# Tuning a nanobody against an IS4 family transposase

A tryptophan on one helix of an IS4 family transposase from Paraburkholderia is the landmark of this binding site. It shares the helix with a methionine and an arginine, and a short alanine-rich stretch lies nearby. The binder is a 114-residue nanobody. Every structure and binding outcome here is a computer prediction, and none has been measured in an assay.

Target: MFWLTMISRCAPQAPAEAAFTPTEIELLERIVPDLPLTAQAPPLLRNLIKVARLGGYLGRASDAPPGNTVVWRGMRRLTDIQLGYELALNRSG

Starting nanobody: DVQLQESGGGLVQAGGSLRLSCAASGSTGSINFMGWWRQAPGKEREFVARIVGGELTALADSVKGRFTISIDSAENTLALQMNRLKPEDTAVYYCFAVDTRVYWGQGTQVTVSS

Here is the predicted structure of the unmutated complex.
Amino acid sequence: MFWLTMISRCAPQAPAEAAFTPTEIELLERIVPDLPLTAQAPPLLRNLIKVARLGGYLGRASDAPPGNTVVWRGMRRLTDIQLGYELALNRSG
Amino acid sequence: DVQLQESGGGLVQAGGSLRLSCAASGSTGSINFMGWWRQAPGKEREFVARIVGGELTALADSVKGRFTISIDSAENTLALQMNRLKPEDTAVYYCFAVDTRVYWGQGTQVTVSS
């Protein structure tokens, strides 16, 4: 029997697969080029920034980290792009 | 900082259901990108489900149609409804949250007997 223990764990590095599906990762790599300042970011953060940029985040050196609104907007756009991508694959196949 | 606490794990027979919950505390008002990982004995941690903004969901292919991820807005808790459980779903389930860093809890054990 396991009772939950309240322990917060945190990492600045994580693989992209921790929070994104393989298709999402592939699409982000194809659609959103890296910026020089973010190309060295850990893979999860790098992809989060790409999603935010789809949602309007500019990613300038002086900008705060992307907020919830641009991330949500970017995820919505990525979801629509993925639907179109998958429909095109089914049409070919 | 963000602190995550999972609950709802346990032992269940194949075909059964469990509902996991994840309570977030600390700087939670700014985080709405959350999900679940799981790790079976001897396996690498794997993605199960993710929700963004309380509505944009993604699930691993192995759980689609059986698991549902949601946010209880009244309690500000993340939930994972797991139906038609299989022995393969046996794992420690971790709640995770993302801002520019990744946070996760201690995990809750789910054991599905045949």

Numbering runs sequentially along each chain and does not follow an antibody scheme. At the start, the nanobody's CDR2 loop rests on the landmark, target Trp72. CDR1 meets target Asn68 and Phe20, while CDR3 reaches target Cys10, Leu44 and Leu45. Each variant is made from the best design so far, the current lead, and compared with it.

1. The predicted binding outcome for S30A/R50H/V52T, set against the starting design, is a large loss. Binder Arg50 had formed a salt bridge with target Glu24 and a hydrogen bond to the backbone of target Ala19, which a shorter, mostly neutral histidine is unlikely to reproduce. Threonine also brings a hydroxyl to where Val52 met target Trp72 and Met75. The variant has no reliable pose, so these reasons are inferences.

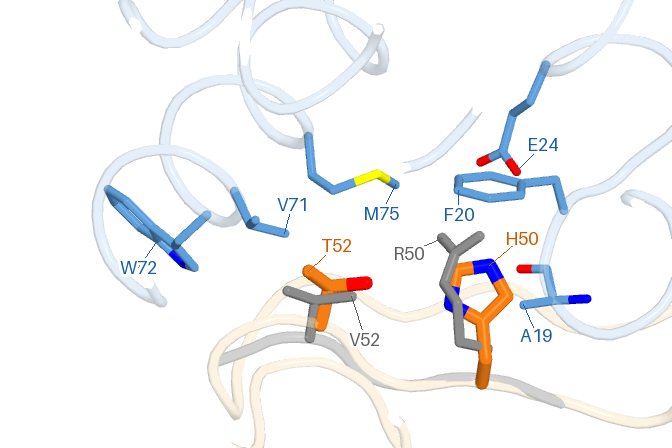
R50H and V52T are overlaid on the earlier pose, with old side chains in gray, new ones in orange and target residues, including Ala19, Glu24 and Trp72, in blue. Only one of the repeated predictions is pictured each time, with dashes for its possible hydrogen bonds; the text follows the consensus of the predictions, so the two can differ.

2. For engagement of the target, the computed outcome of R50D/L56I is a steep decline. No dependable pose emerges. Aspartate would put a negative charge near target Glu24, and isoleucine's earlier branch may fit less well where Leu56 lay against target Trp72, Met75 and Arg76.

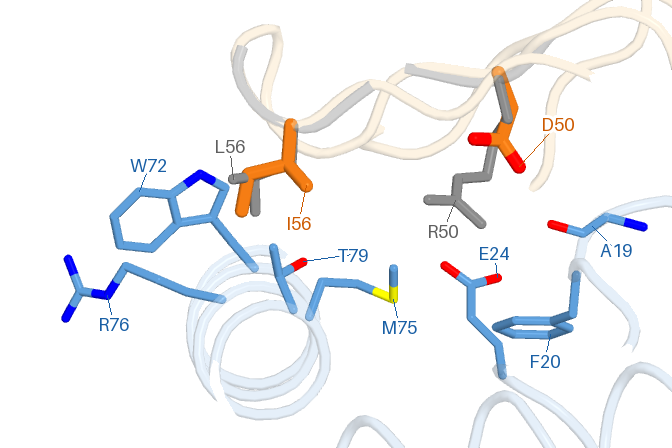
R50D and L56I are laid onto the earlier pose beside target Glu24, Trp72, Met75 and Arg76.

3. V52Y/G53S/Y103W probably impairs binding severely, according to the prediction. The nanobody can no longer be placed with confidence. Each new residue is larger than the old one, so crowding is plausible, especially where the compact Val52 sat against target Trp72 and Met75.

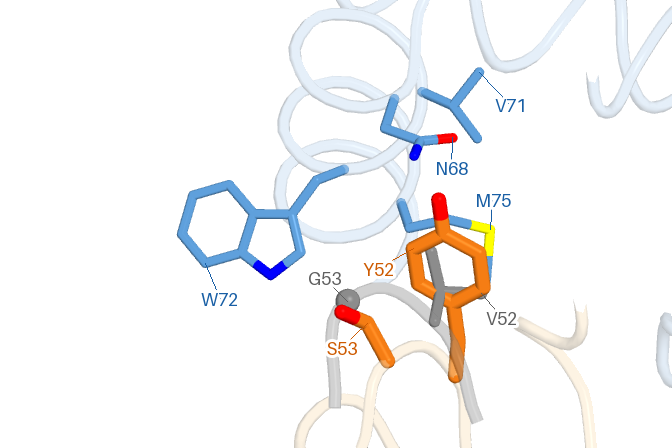
V52Y and G53S appear with target Asn68, Val71, Trp72 and Met75.

4. S30T/F33Y/D99Y is expected to weaken the complex greatly. Binder Phe33 had nestled among target Ala19, Phe20, Leu48 and Val71, a nonpolar patch that may not accept tyrosine's hydroxyl. The other tyrosine adds bulk where Asp99 only grazed target Leu48. With the pose uncertain, the cause remains open.

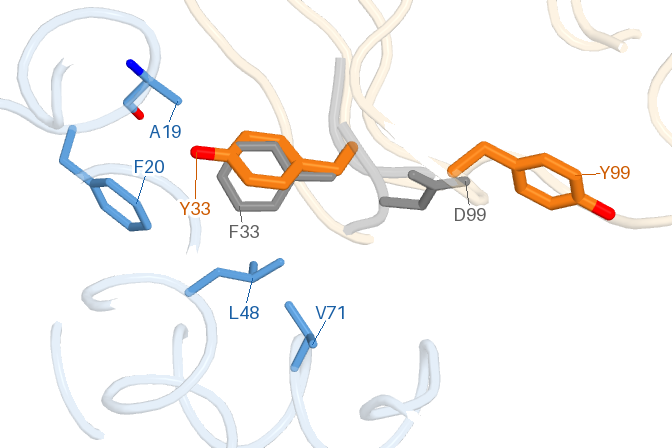
F33Y and D99Y are overlaid on the earlier pose near target Ala19, Phe20, Leu48 and Val71.

5. The V52L/E55V/L56E variant's predicted affinity sinks far below that of the current lead. It finds no convincing position on the target. Glutamate might pair with target Arg76, but it gives up the hydrophobic surface that Leu56 offered to target Trp72 and Met75, and Leu52 may crowd the same spot.

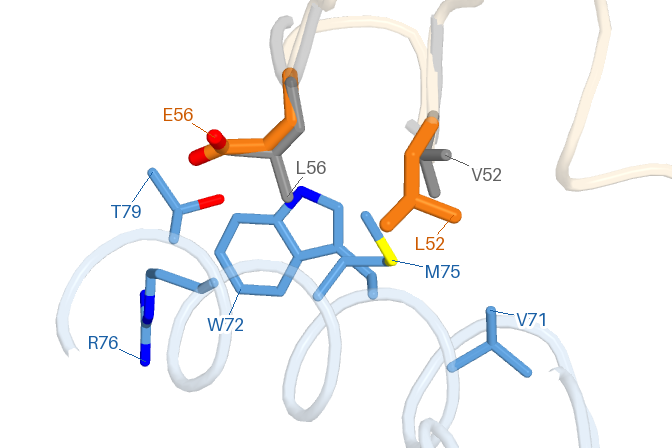
V52L and L56E are laid onto the earlier pose with target Trp72, Met75 and Arg76.

6. Introducing R101L/V102T/Y103F lowers the binder's predicted affinity. Position 101 trades target Cys10 for Pro12, while Phe103 stays on Cys10. Thr102 keeps the backbone hydrogen bond to target Ala11 and the contact with Leu44, but loses Ala14, which suggests that a fully nonpolar side chain suits this position better.

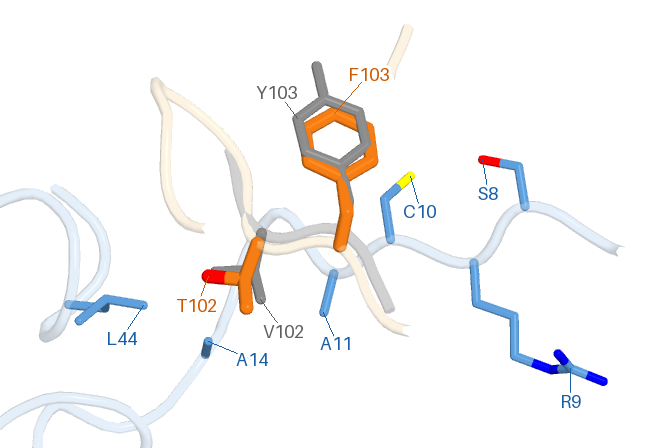
V102T and Y103F are shown with target Cys10, Ala11, Ala14 and Leu44.

7. Compared with the current lead, the modelled binding outcome for S30Q/F33A/Y103D is a heavy loss. There is no trustworthy pose to inspect. Alanine would leave a gap where Phe33 met target Phe20 and its neighbours, and aspartate replaces the ring that lay on target Cys10 with a small, charged group.

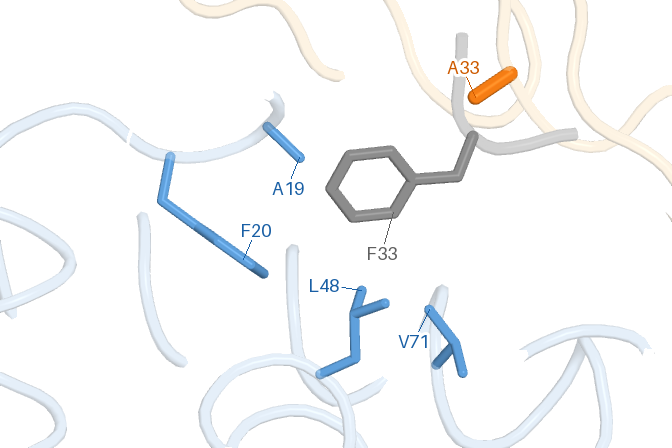
F33A is shown among target Ala19, Phe20, Leu48 and Val71.

8. The predicted effect of F96A/Y103H on target engagement is a loss. Phe96 had touched target Ala19 and Tyr103 target Cys10, but neither smaller replacement holds a steady contact. The nanobody shifts, gaining a backbone hydrogen bond from Gly29 to target Asn68 but losing the one from Val102 to target Ala11, along with Val52's contact with target Trp72.

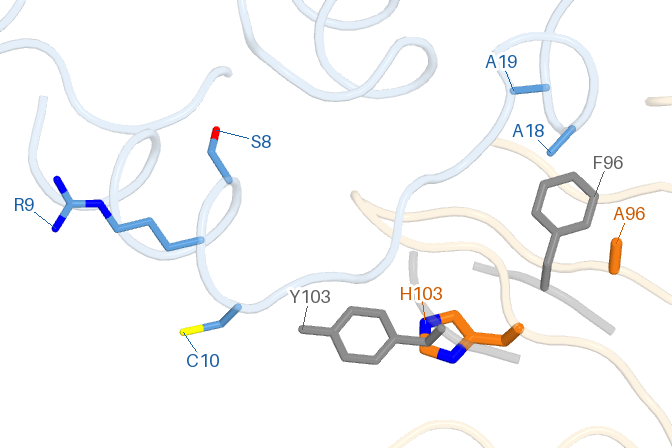
F96A and Y103H appear with target Arg9, Cys10, Ala18 and Ala19.

9. F33W/T100Y is predicted to impair binding sharply. Trp33 keeps phenylalanine's partners and adds target Met75, while Tyr100 swaps target Leu45 for Ile7. However, the pose moves, breaking the hydrogen bonds from Arg50 to target Ala19 and from Val102 to target Ala11. The larger rings may gain local contact at the expense of the overall fit.

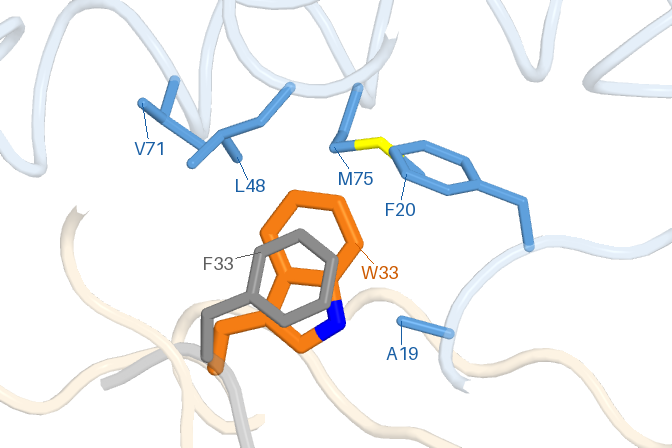
F33W is shown with target Ala19, Phe20, Leu48, Val71 and Met75.

10. N32L/R50K/G53S is expected to leave the complex much weaker. Lysine keeps the positive charge but lacks arginine's broad guanidinium group, which may be needed to engage target Glu24 and Ala19 together. The pose is unresolved, though, and the mutations beside target Asn68 and Trp72 could also contribute.

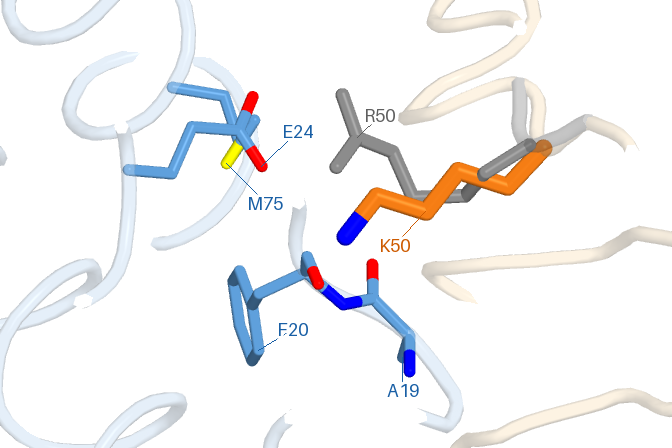
R50K is overlaid on the earlier pose near target Ala19, Phe20, Glu24 and Met75.

11. The N32K/T100L variant's computed affinity rises above that of the current lead. Where Asn32 touched only target Asn68, the longer Lys32 hydrogen bonds to it and also lies along target Gly67 and Val71. The binder's backbone now holds Asn68 through Gly29 and Ile31 instead of Ser30. Leu100 keeps threonine's partners, target Leu45 and Pro65, and probably suits their nonpolar surfaces better. Both mutations carry forward in the new lead.

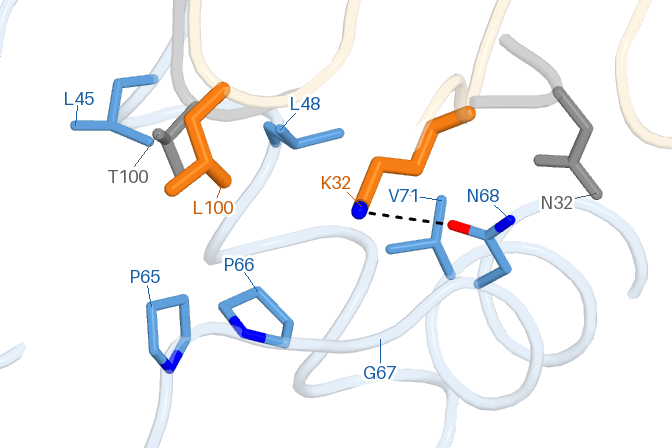
N32K and T100L appear with target Leu45, Pro65, Gly67, Asn68 and Val71.

12. Introducing F33Y/V52Y/G53V greatly lowers the predicted affinity. No credible pose remains. All three mutations add bulk near the target helix bearing Val71, Trp72 and Met75, and both tyrosines have appeared in earlier losing variants, which hints at limited room.

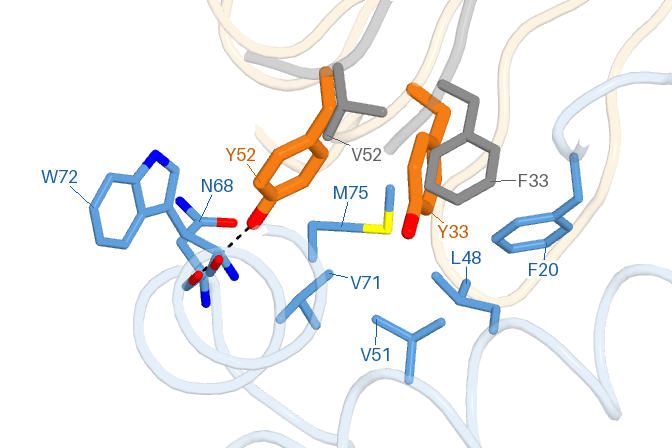
F33Y and V52Y are shown with target Phe20, Val71, Trp72 and Met75.

13. The predicted binding outcome for I31T/R50W/L100S, relative to the current lead, is a major loss. The variant cannot be positioned reliably. Tryptophan cannot replace Arg50's salt bridge to target Glu24, and serine would offer little to target Leu45 and Pro65, where Leu100 had rested.

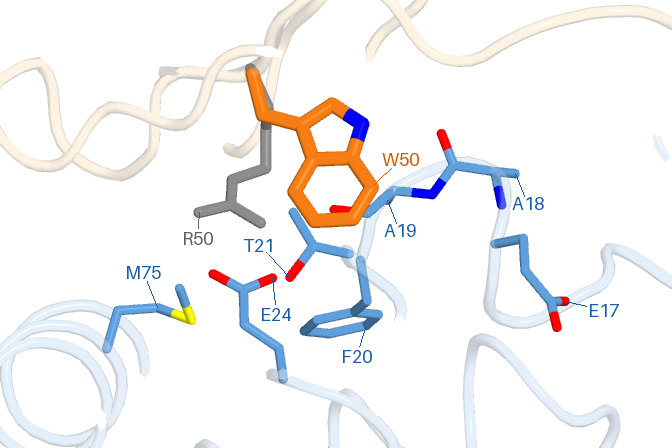
R50W is laid onto the earlier pose beside target Ala19, Phe20, Thr21 and Glu24.

14. For target engagement, the computed outcome of F33I/G54D/R101G is an improvement. Ile33 keeps target Ala19 and Phe20 but lets go of Leu48, Val71 and Met75. Gly101 gives up target Cys10, binder Phe47 leaves target Ala19, and position 54 has no steady contact before or after. The contacts do not explain the gain, but all three mutations pass into the new lead.

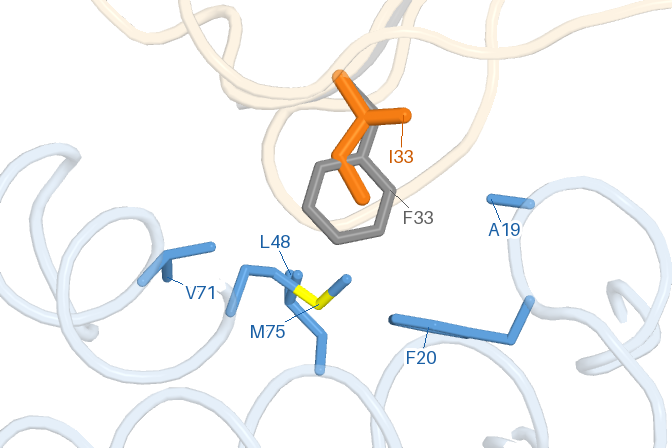
F33I is shown with target Ala19, Phe20, Leu48, Val71 and Met75.

15. K32N/V102L probably impairs binding badly, going by the prediction. In the current lead, Lys32 spans target Leu48, Gly67, Asn68 and Val71 and makes a backbone hydrogen bond with Trp72. Asn32 engages only Asn68, and binder Ile31 loses its hydrogen bond to that residue. Leu102 adds target Ala18 and Leu44 to valine's Ala14 contact, so the missing lysine is the likelier cause.

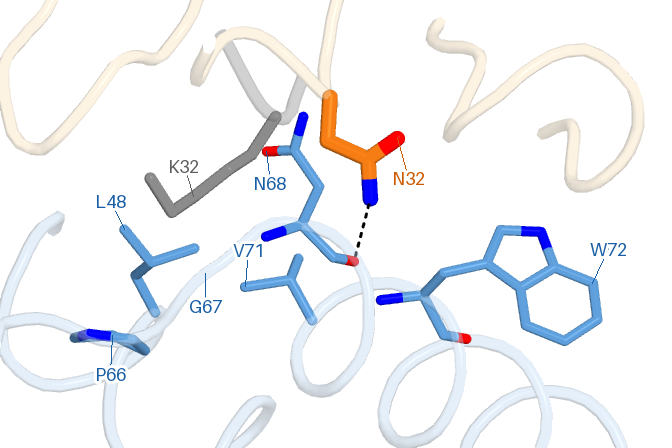
K32N appears with target Leu48, Gly67, Asn68, Val71 and Trp72.

16. G29E/K32S is expected to weaken the complex substantially. Glu29 preserves the backbone hydrogen bond to target Asn68, but Ser32 reaches only target Val71, and binder Leu100 slips off target Pro66. Again, a short side chain at position 32 seems unable to cover the ground that lysine does.

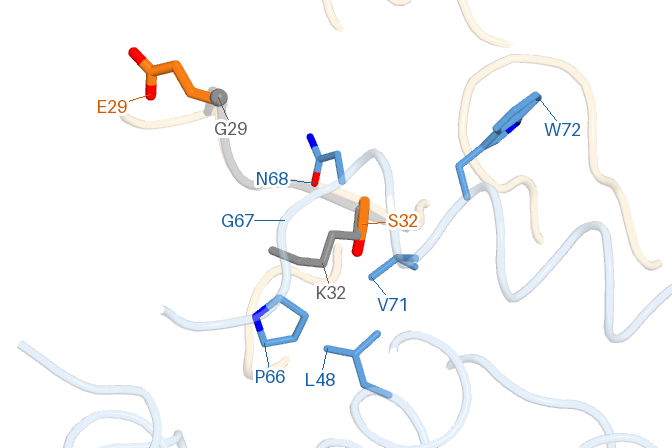
G29E and K32S are shown with target Pro66, Gly67, Asn68 and Val71.

17. The E55D/A58L/V102L variant's predicted affinity climbs above that of the current lead. Glu55 had merely brushed target Arg76, whereas the shorter Asp55 rests against target Trp72 and hydrogen bonds to it, and binder Leu56 regains contact with that ring. Leu102 exchanges target Ala14 for Ala18 and Leu44, while Leu58, like the alanine before it, only skims target Thr21. The credit cannot be divided, and all three mutations are kept.

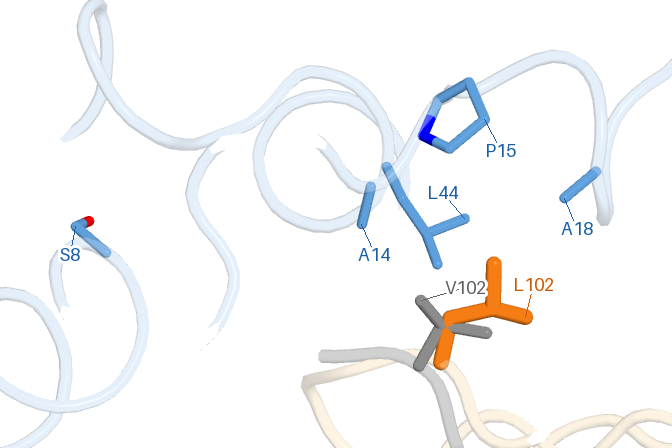
V102L is shown with target Ala14, Pro15, Ala18 and Leu44.

18. Introducing D55E/D99G lowers the modelled affinity. Glutamate keeps the charge but loses the hydrogen bond to target Trp72, suggesting that length matters here. Position 99 stays at the fringe of target Leu48, though glycine may loosen CDR3. Binder Gly29, Val52 and Leu100 also lose their holds on target Asn68, Trp72 and Leu45, respectively.

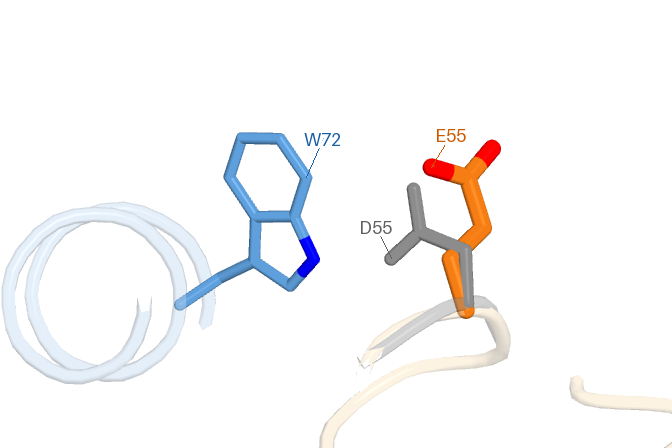
D55E is shown beside target Trp72.

The best design overall is variant 17, which carries N32K/F33I/G54D/E55D/A58L/T100L/R101G/V102L. Its interface is confidently modelled, and its predicted binding is far better than that of the starting nanobody.

Final nanobody: DVQLQESGGGLVQAGGSLRLSCAASGSTGSIKIMGWWRQAPGKEREFVARIVGDDLTLLADSVKGRFTISIDSAENTLALQMNRLKPEDTAVYYCFAVDLGLYWGQGTQVTVSS

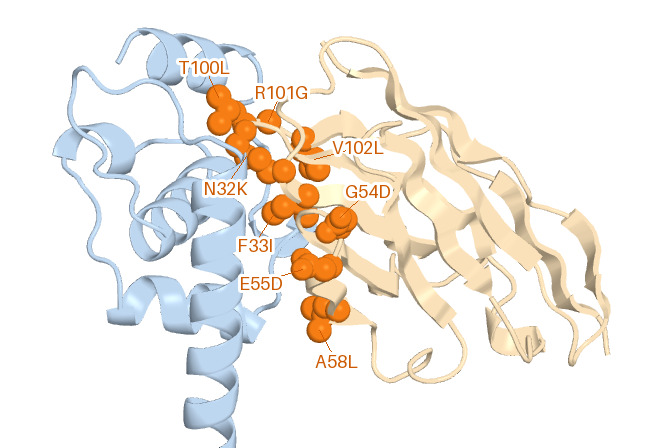
The whole final complex is shown with the target in pale blue, the binder in pale orange and the side chains that differ from the start as orange spheres.

For this target, the predictions favor a few well-placed polar anchors. These are arginine at binder position 50 for target Glu24 and Ala19, a long lysine at 32 running past target Asn68, and a short aspartate at 55 for target Trp72. The CDR1 backbone adds hydrogen bonds to Asn68, and framework Trp37 makes one to the backbone of target Ala18.

Around those anchors, the predictions favor mostly medium-sized hydrophobic side chains: Ile33 on target Ala19 and Phe20, Val52 and Leu56 on target Trp72 and Met75, and Val98, Leu100 and Leu102 around target Leu44 and Leu45. The ring of binder Phe96 stays on target Ala19. They disfavor replacing Arg50, shortening Lys32, putting larger side chains than the originals at 33 or 52, and placing polar ones at 56, 100 or 102. Because every variant combines several mutations, each of these preferences is an inference from the pattern across variants.